The target is a pentatricopeptide repeat-containing protein from Sesamum, possibly a single domain of it.

Target sequence: MINQGLRPDVVTYNNLISGLCKMQRIQEAYNLFEKLESEGVRPDTITYNILIGYYCKAGLFEQAYALLDRGVASGLTPNTVTWHILVTNLLKRVTRRVEYRSDLN

Starting minibinder: MSKEKKKFRKMKRLIRLIIKIIVSPDDEDDIEEFFEELLKLLKELDDDDEMVRLLKEVERAIKPLLRERKRKRKR

The predicted pose of the binder on its target:
């Protein structure tokens, strides 16, 4: 994947991270995200949205929240996609909790 | 602190409260706090803000939990 004499950029890392997430290898995706920073490539909003989205789909909301907080601390501003990913996944989980309890009516 | 930073902090807090409600929906303090913080955030947003539409969906989804929680509170 990496060309000789060229360093991967954030787009290349984002694609690799997304691929690992799709294969349900989220810990490896996170490790690659950590490697990106150690090599001086700055994660962008897309990087965080990819990880946040897959952590949310896995039900790991506290870890998704920690990623949000980390991105903000690094100077990134969550965008509309970030909020939509978080809220839509959280809404789905809240809706399931309400459905589970709705037998009381 | 900029207005945009203040809005993001309120949104982050709201997200955390939603997560706490999902984990422990019997905690009436978290649900009450969610509605209080939601109202504060909505006052700071313009009517055309796409976030307003999204937050109203959140309010609609959580509202039934408030009614069920009131029944449990009464015992």
């Amino acid at each position: 994947m990496i060309n000789q004499g060229l360093r991967p950029d954030v787009v290349t890392y984002n694609n690799l991270i997304s691929g690992l997430c799709k294969m349900q290898r989220i810990q490896e995706a996170y490790n690659l995200f950590e490697k990106l920073e150690s090599e001086g490539v700055r994660p962008d909003t897309i990087t965080y949205n990819i990880l946040i989205g897959y952590y949310c789909k896995a039900g790991l909301f506290e870890q998704a929240y920690a990623l949000l907080d980390r991105g903000v601390a690094s100077g990134l501003t969550p965008n509309t996609v970030t909020w939509h990913i978080l809220v839509t996944n959280l809404l789905k989980r809240v809706t399931r909790r309400v459905e589970y309890r709705s037998d009381l009516n | 602190m900029s207005k945009e930073k203040k809005k993001f902090r309120k949104m982050k807090r709201l997200i955390r409260l939603i997560i706490k409600i999902i984990v422990s929906p019997d905690d009436e303090d978290d649900i009450e706090e969610f509605f209080e913080e939601l109202l504060k955030l909505l006052k700071e947003l313009d009517d055309d803000d796409e976030m307003v539409r999204l937050l109203k969906e959140v309010e609609r989804a959580i509202k039934p939990l408030l009614r069920e929680r009131k029944r449990k509170r009464k015992r």

All structures and binding effects described here are computed, and none has been measured.

The first variant is I15L+M51I. In the binder's first helix, I15 rests against target Y65 and L90; in its third, M51 touches target W83. The pair is predicted to reduce affinity, so the starting design remains the incumbent, the best so far. L15 keeps L90 but trades Y65 for W83 and L86, while I51 still meets W83. Both swaps are hydrophobic, which suggests a problem of shape, though neither is tested alone.

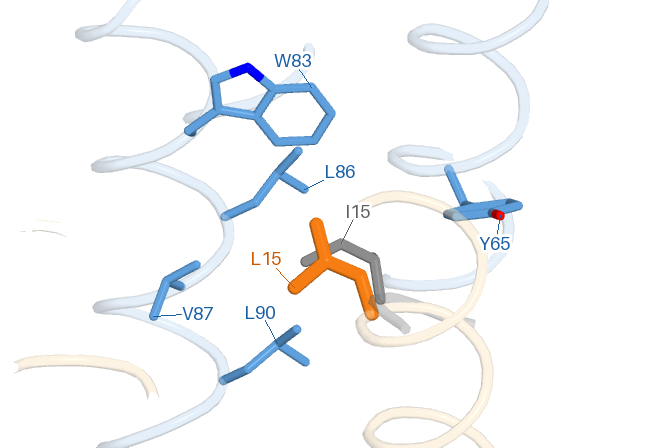
I15L with target Y65, W83, L86, V87 and L90, showing the old side chain in gray, the new one in orange and target residues in blue. The close-ups each come from a single predicted structure, whose polar contacts are dashed; the text follows the consensus of the predictions, so the two can differ.

I15L+I62D repeats the swap beside target Y65 and L90 and also replaces binder I62, which touches target V94 from helix 3. This variant is expected to bind far worse than the incumbent. It has no reliable modelled placement, so new contacts cannot be read. A carboxylate in a hydrophobic spot is a plausible cause, but I15L may share the blame.

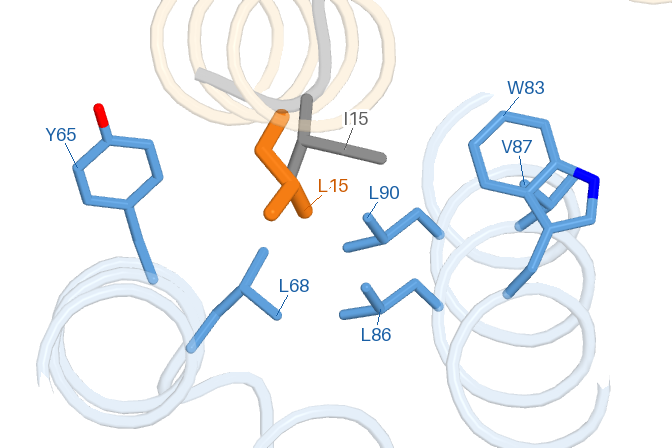
I15L with target Y65, L68, W83, L86, V87 and L90.

I19N changes a helix 1 residue nestled among target F61, E62, Y65 and L90. The swap weakens predicted binding. N19 hydrogen-bonds to target R93 but gives up the isoleucine's contacts, and binder K12 and I15 also lose some packing. The polar bond apparently cannot replace a close fit against this largely hydrophobic patch.

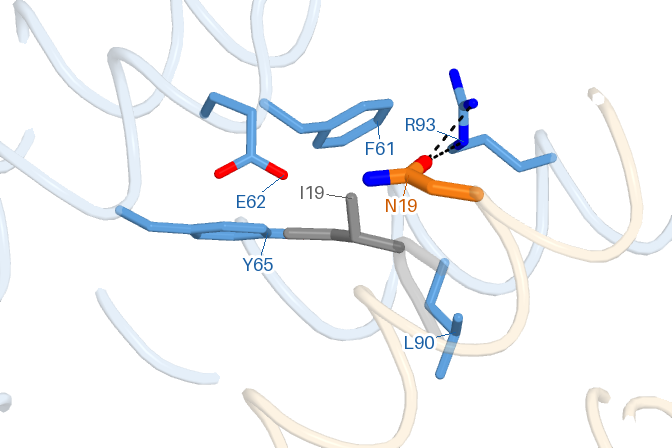
I19N with target F61, E62, Y65, L90 and R93.

In R16K+A61M, binder R16 on helix 1 starts with a salt bridge to target E62 and a contact with Y65, while binder A61 on helix 3 only grazes target L91, V94 and V98. Carrying both swaps, the binder is expected to bind less well. K16 keeps Y65 but loses the salt bridge. M61 reaches target L91 and T95, and binder P64 comes off V98. The lost charge pair or the added bulk could be responsible.

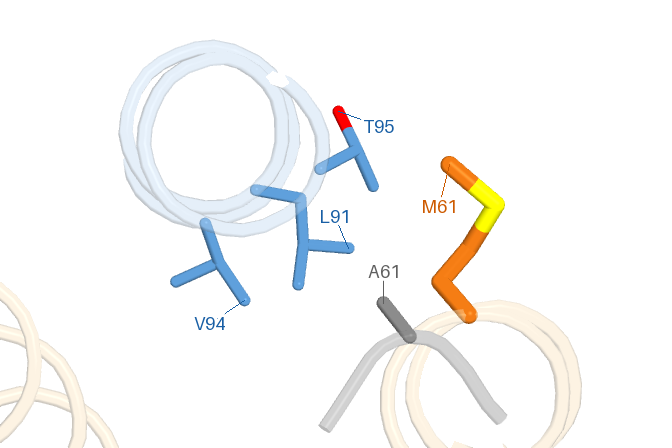
A61M with target L91, V94 and T95.

L54T+K72Y alters helix 3, where L54 lies against target W83 and H84, and K72 sits near the like charge of target R101. Introduced into the incumbent, the pair greatly loosens modelled binding. T54 hydrogen-bonds to H84 and touches V87 but leaves W83, and Y72 finds no lasting partner. Losing leucine's cover of the tryptophan may outweigh any relief of charge repulsion, although the two effects cannot be separated.

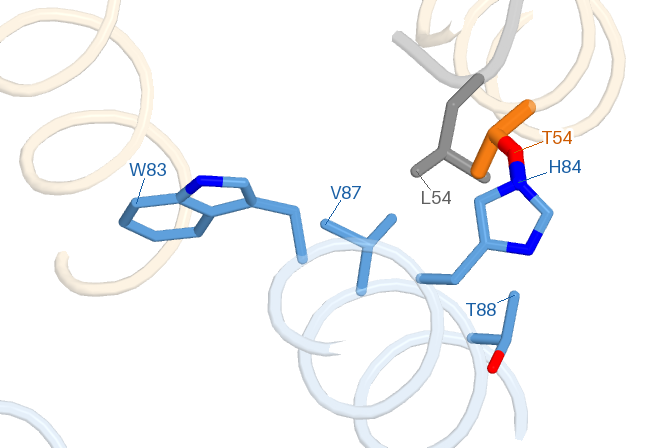
L54T with target W83, H84, V87 and T88.

E57L replaces a helix 3 glutamate that only brushes target L91. The computed verdict is neutral for binding, and the swap is not kept. L57 does settle against L91, but this extra hydrophobic contact seems to add little.

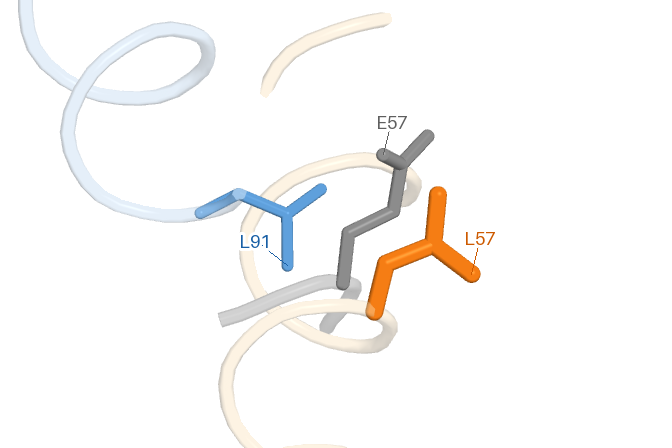
E57L with target L91.

I62Y puts an aromatic ring in place of the helix 3 isoleucine that touches target V94. It is classed as affinity-reducing in the prediction. Y62 still meets V94, and binder I22 gains target F61, but binder K12 slips off target Y65 and L68. The ring may disturb how the helices sit. Together with the earlier aspartate, it suggests that this position prefers a compact aliphatic side chain.

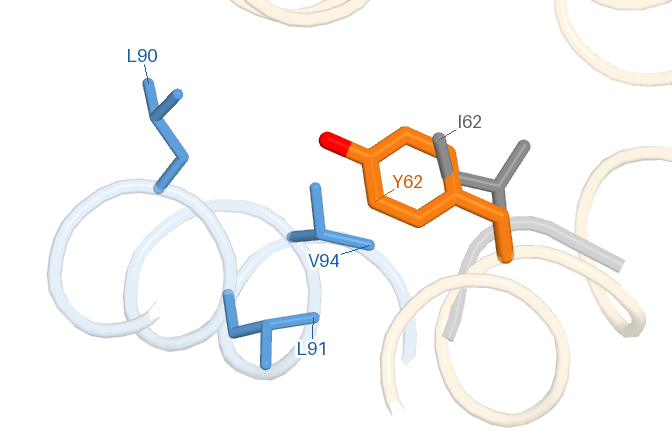
I62Y with target L90, L91 and V94.

I19F+P25L changes the binder isoleucine that contacts target F61, E62, Y65 and L90, along with a loop proline that rests on target R101. The variant is predicted to bind far worse. The binder shifts, with F19 now against target I52, C56, A64, Y65, L68 and L86. L25 touches R93 and makes a backbone hydrogen bond to R97. Meanwhile, binder F8 loses target W83, and K12 loses Y65 and L68. The ring may find room only by displacing helix 1, though removing the loop's proline could also matter.

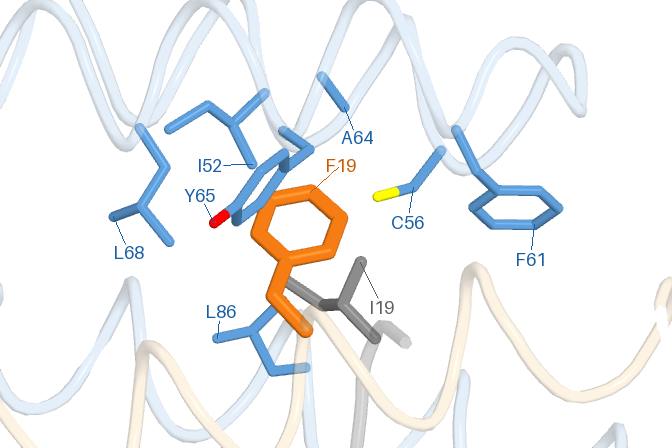
I19F with target residues including F61, Y65, L68 and L86, with the old binder overlaid on the new pose.

R53K exchanges one positive side chain for another at a helix 3 position with no persistent target contact. The swap strengthens predicted binding, and this variant becomes the incumbent, so later variants carry K53. The lysine makes no stable contact with the target either, leaving the gain unexplained by the interface.

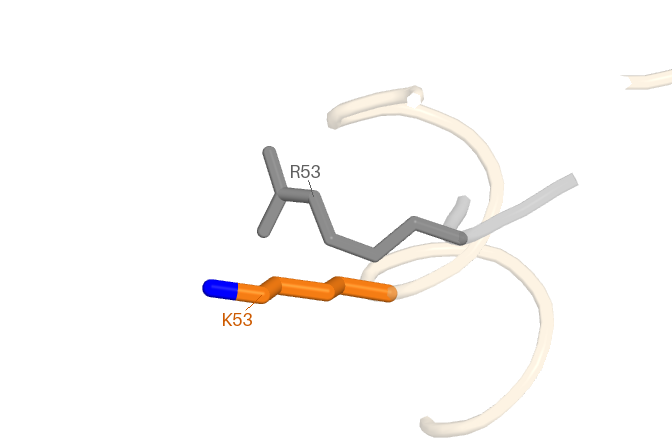
R53K, with no target residue near enough to be drawn.

I19V trims one carbon from the helix 1 side chain among target F61, E62, Y65 and L90. With it, the binder is severely impaired in modelled binding relative to the incumbent. V19 reaches only F61, while binder K12 loses target L68 and binder P64 loses V98. Valine, asparagine and the phenylalanine variant all fall short, so the site probably needs isoleucine's particular length and shape, beyond simple hydrophobicity.

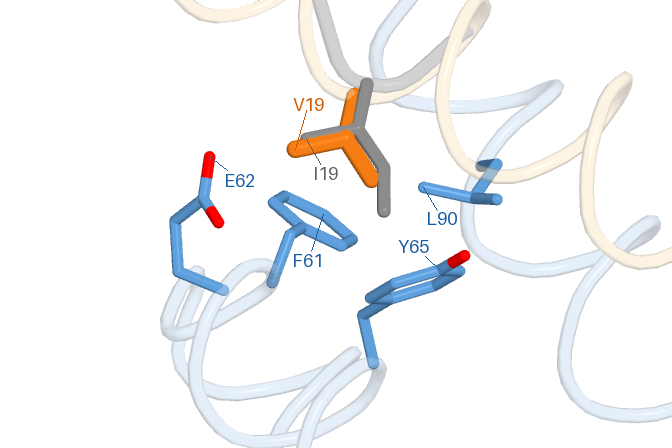
I19V with target F61, E62, Y65 and L90.

A61V enlarges the helix 3 alanine, which in this incumbent touches target V94. The change is expected to loosen binding. V61 keeps V94 and adds L91, and binder L54 gains target V87, but binder K12 loses target L68. A branched side chain may crowd the space between the proteins, and valine is also less suited to a helix than alanine.

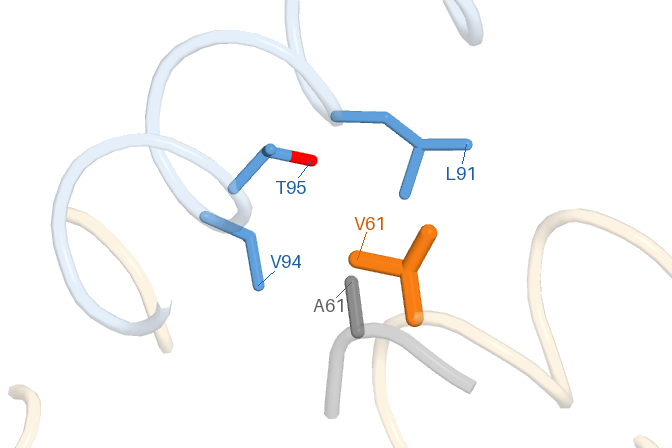
A61V with target L91, V94 and T95.

A61E places a charged side chain at the same alanine beside target V94. The predicted verdict is destabilizing for binding. E61 leaves V94, touches L91 and hydrogen-bonds to T95, while binder E50 and M51 pick up target T80. These additions bring no net benefit. Since both valine and glutamate do worse, size is a likelier common cause than charge.

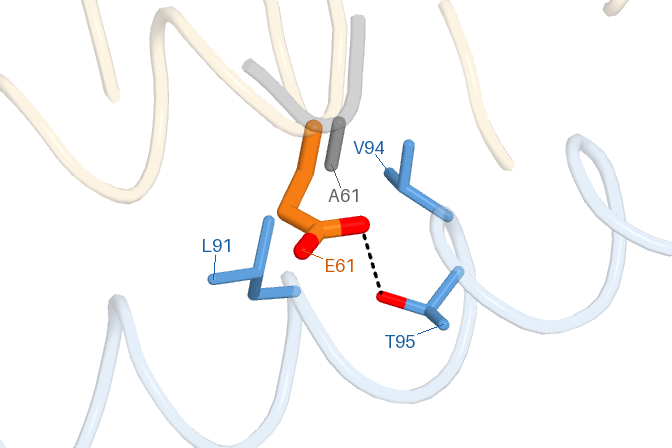
A61E with target L91, V94 and T95.

F8S+A61I replaces the helix 1 phenylalanine lying against target V72, P78 and W83, plus the alanine next to target V94. The computed classification is affinity-reducing. S8 has no lasting target contact, and I61 touches L91 in place of V94. The binder shifts, and its K12 loses target Y65, L68 and the salt bridge to D69, meeting V72 instead. Both the missing ring and the extra bulk at binder position 61 are plausible contributors.

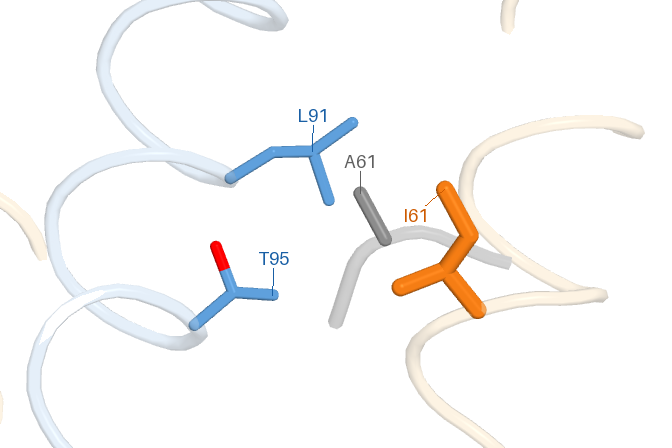
A61I with target L91 and T95, with the old binder overlaid on the new pose.

P64I+E68Q falls late in the binder's third helix, where P64 touches target V98 and E68 has no consistent partner. This variant is predicted to bind better, and it becomes the incumbent, carrying both swaps forward with K53. I64 retains V98, while Q68 hydrogen-bonds to the V98 backbone and lies against target R101. Replacing proline may make the helix more regular, and glutamine's amide can donate a hydrogen bond that glutamate's carboxylate cannot. Neither swap is isolated, so the credit belongs to the pair.

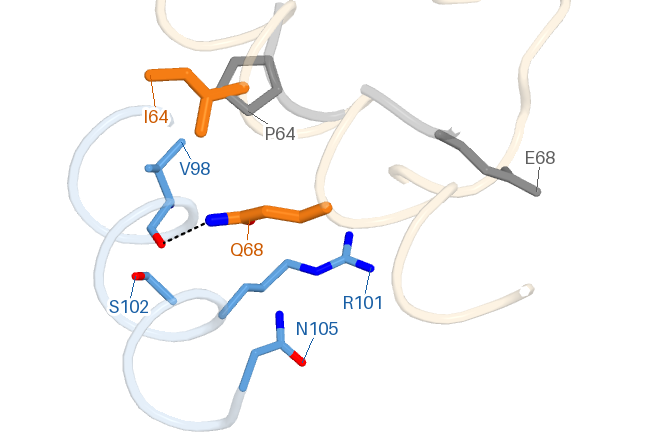
P64I+E68Q with target V98, R101, S102 and N105, with the old binder overlaid on the new pose.

F8N changes only the helix 1 ring that contacts target V72, P78 and W83. It sharply weakens predicted binding. N8 merely skims target T77, and the binder adopts a different pose. As with the serine variant, a small polar residue fails to cover this hydrophobic patch, which suggests that the phenylalanine anchors its end of the helix.

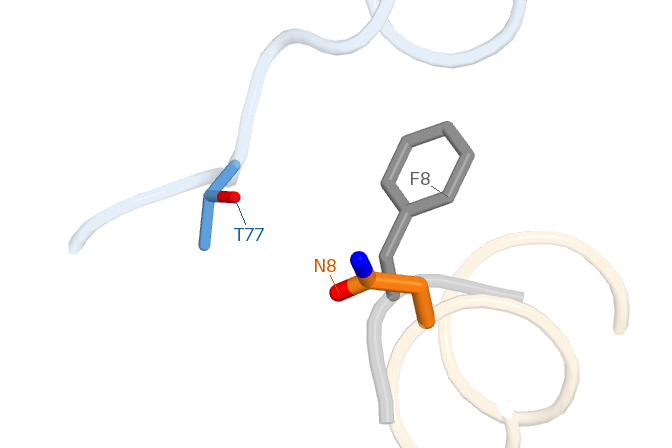
F8N with target T77, with the old binder overlaid on the new pose.

K74A removes a charge near the binder's C-terminus, where the lysine has no regular contact with the target. Carrying it, the binder is about unchanged in computed binding, and the incumbent stays. A74 also stays clear of the target, consistent with a position that contributes little.

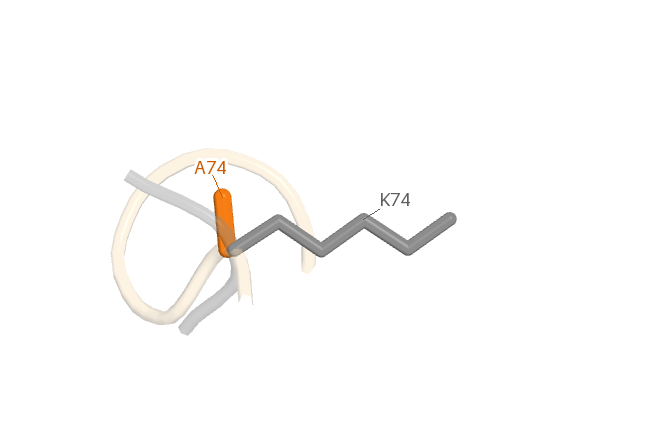
K74A, with no target residue near enough to be drawn.

L55M replaces a helix 3 leucine that sits against target V87. In the incumbent, this swap loosens modelled binding. M55 still touches V87, and binder K72 is no longer close to the like charge of target R101, so the contacts do not explain the loss. Leucine's branched shape may simply fit better than flexible methionine.

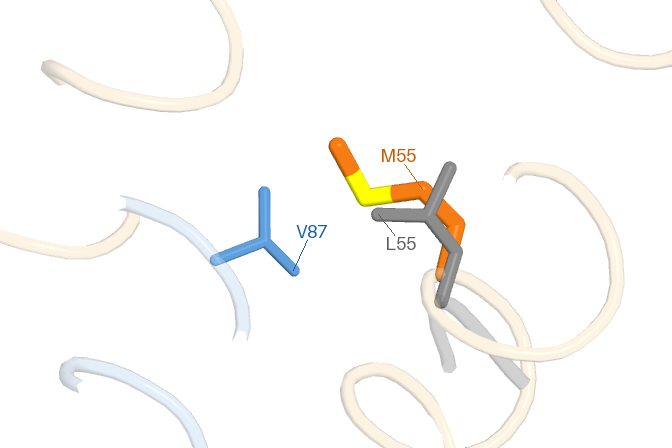
L55M with target V87.

The best design overall is the starting binder with R53K+P64I+E68Q, and its interface is predicted with confidence.

Final sequence: MSKEKKKFRKMKRLIRLIIKIIVSPDDEDDIEEFFEELLKLLKELDDDDEMVKLLKEVERAIKILLRQRKRKRKR

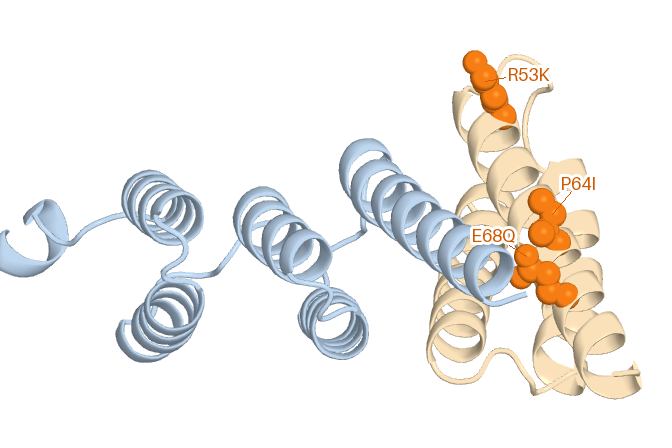
The whole final complex, with the target in pale blue, the binder in pale orange and the side chains that differ from the start as orange spheres.

The predictions favor a binder that lays two helices of closely fitted hydrophobic side chains across this target's helices. On binder helix 1, the clearest needs are a large nonpolar group at position 8, here phenylalanine, for target V72, P78 and W83, and isoleucine at 19 for target F61, E62, Y65 and L90. Between them, binder I15 covers target Y65, W83, L86 and L90, and binder K12 pairs with target D69.

On helix 3, the predictions favor keeping leucines at 54 and 55 near target H84, V87 and T88, a small alanine at 61 against target V94, and isoleucine at 62. Farther along, they favor binder I64 and Q68 together, facing target V98 and R101, with the loop's D26 supplying a salt bridge to R101. Lysine is preferred to arginine at binder position 53, for no visible reason.

The changes to avoid are small polar residues at binder position 8, a different size or shape at 19, anything bulkier at 61, tyrosine and probably aspartate at 62, and methionine at 55. New contacts alone are a poor guide, since several variants gain hydrogen bonds or packing and are still predicted to bind worse.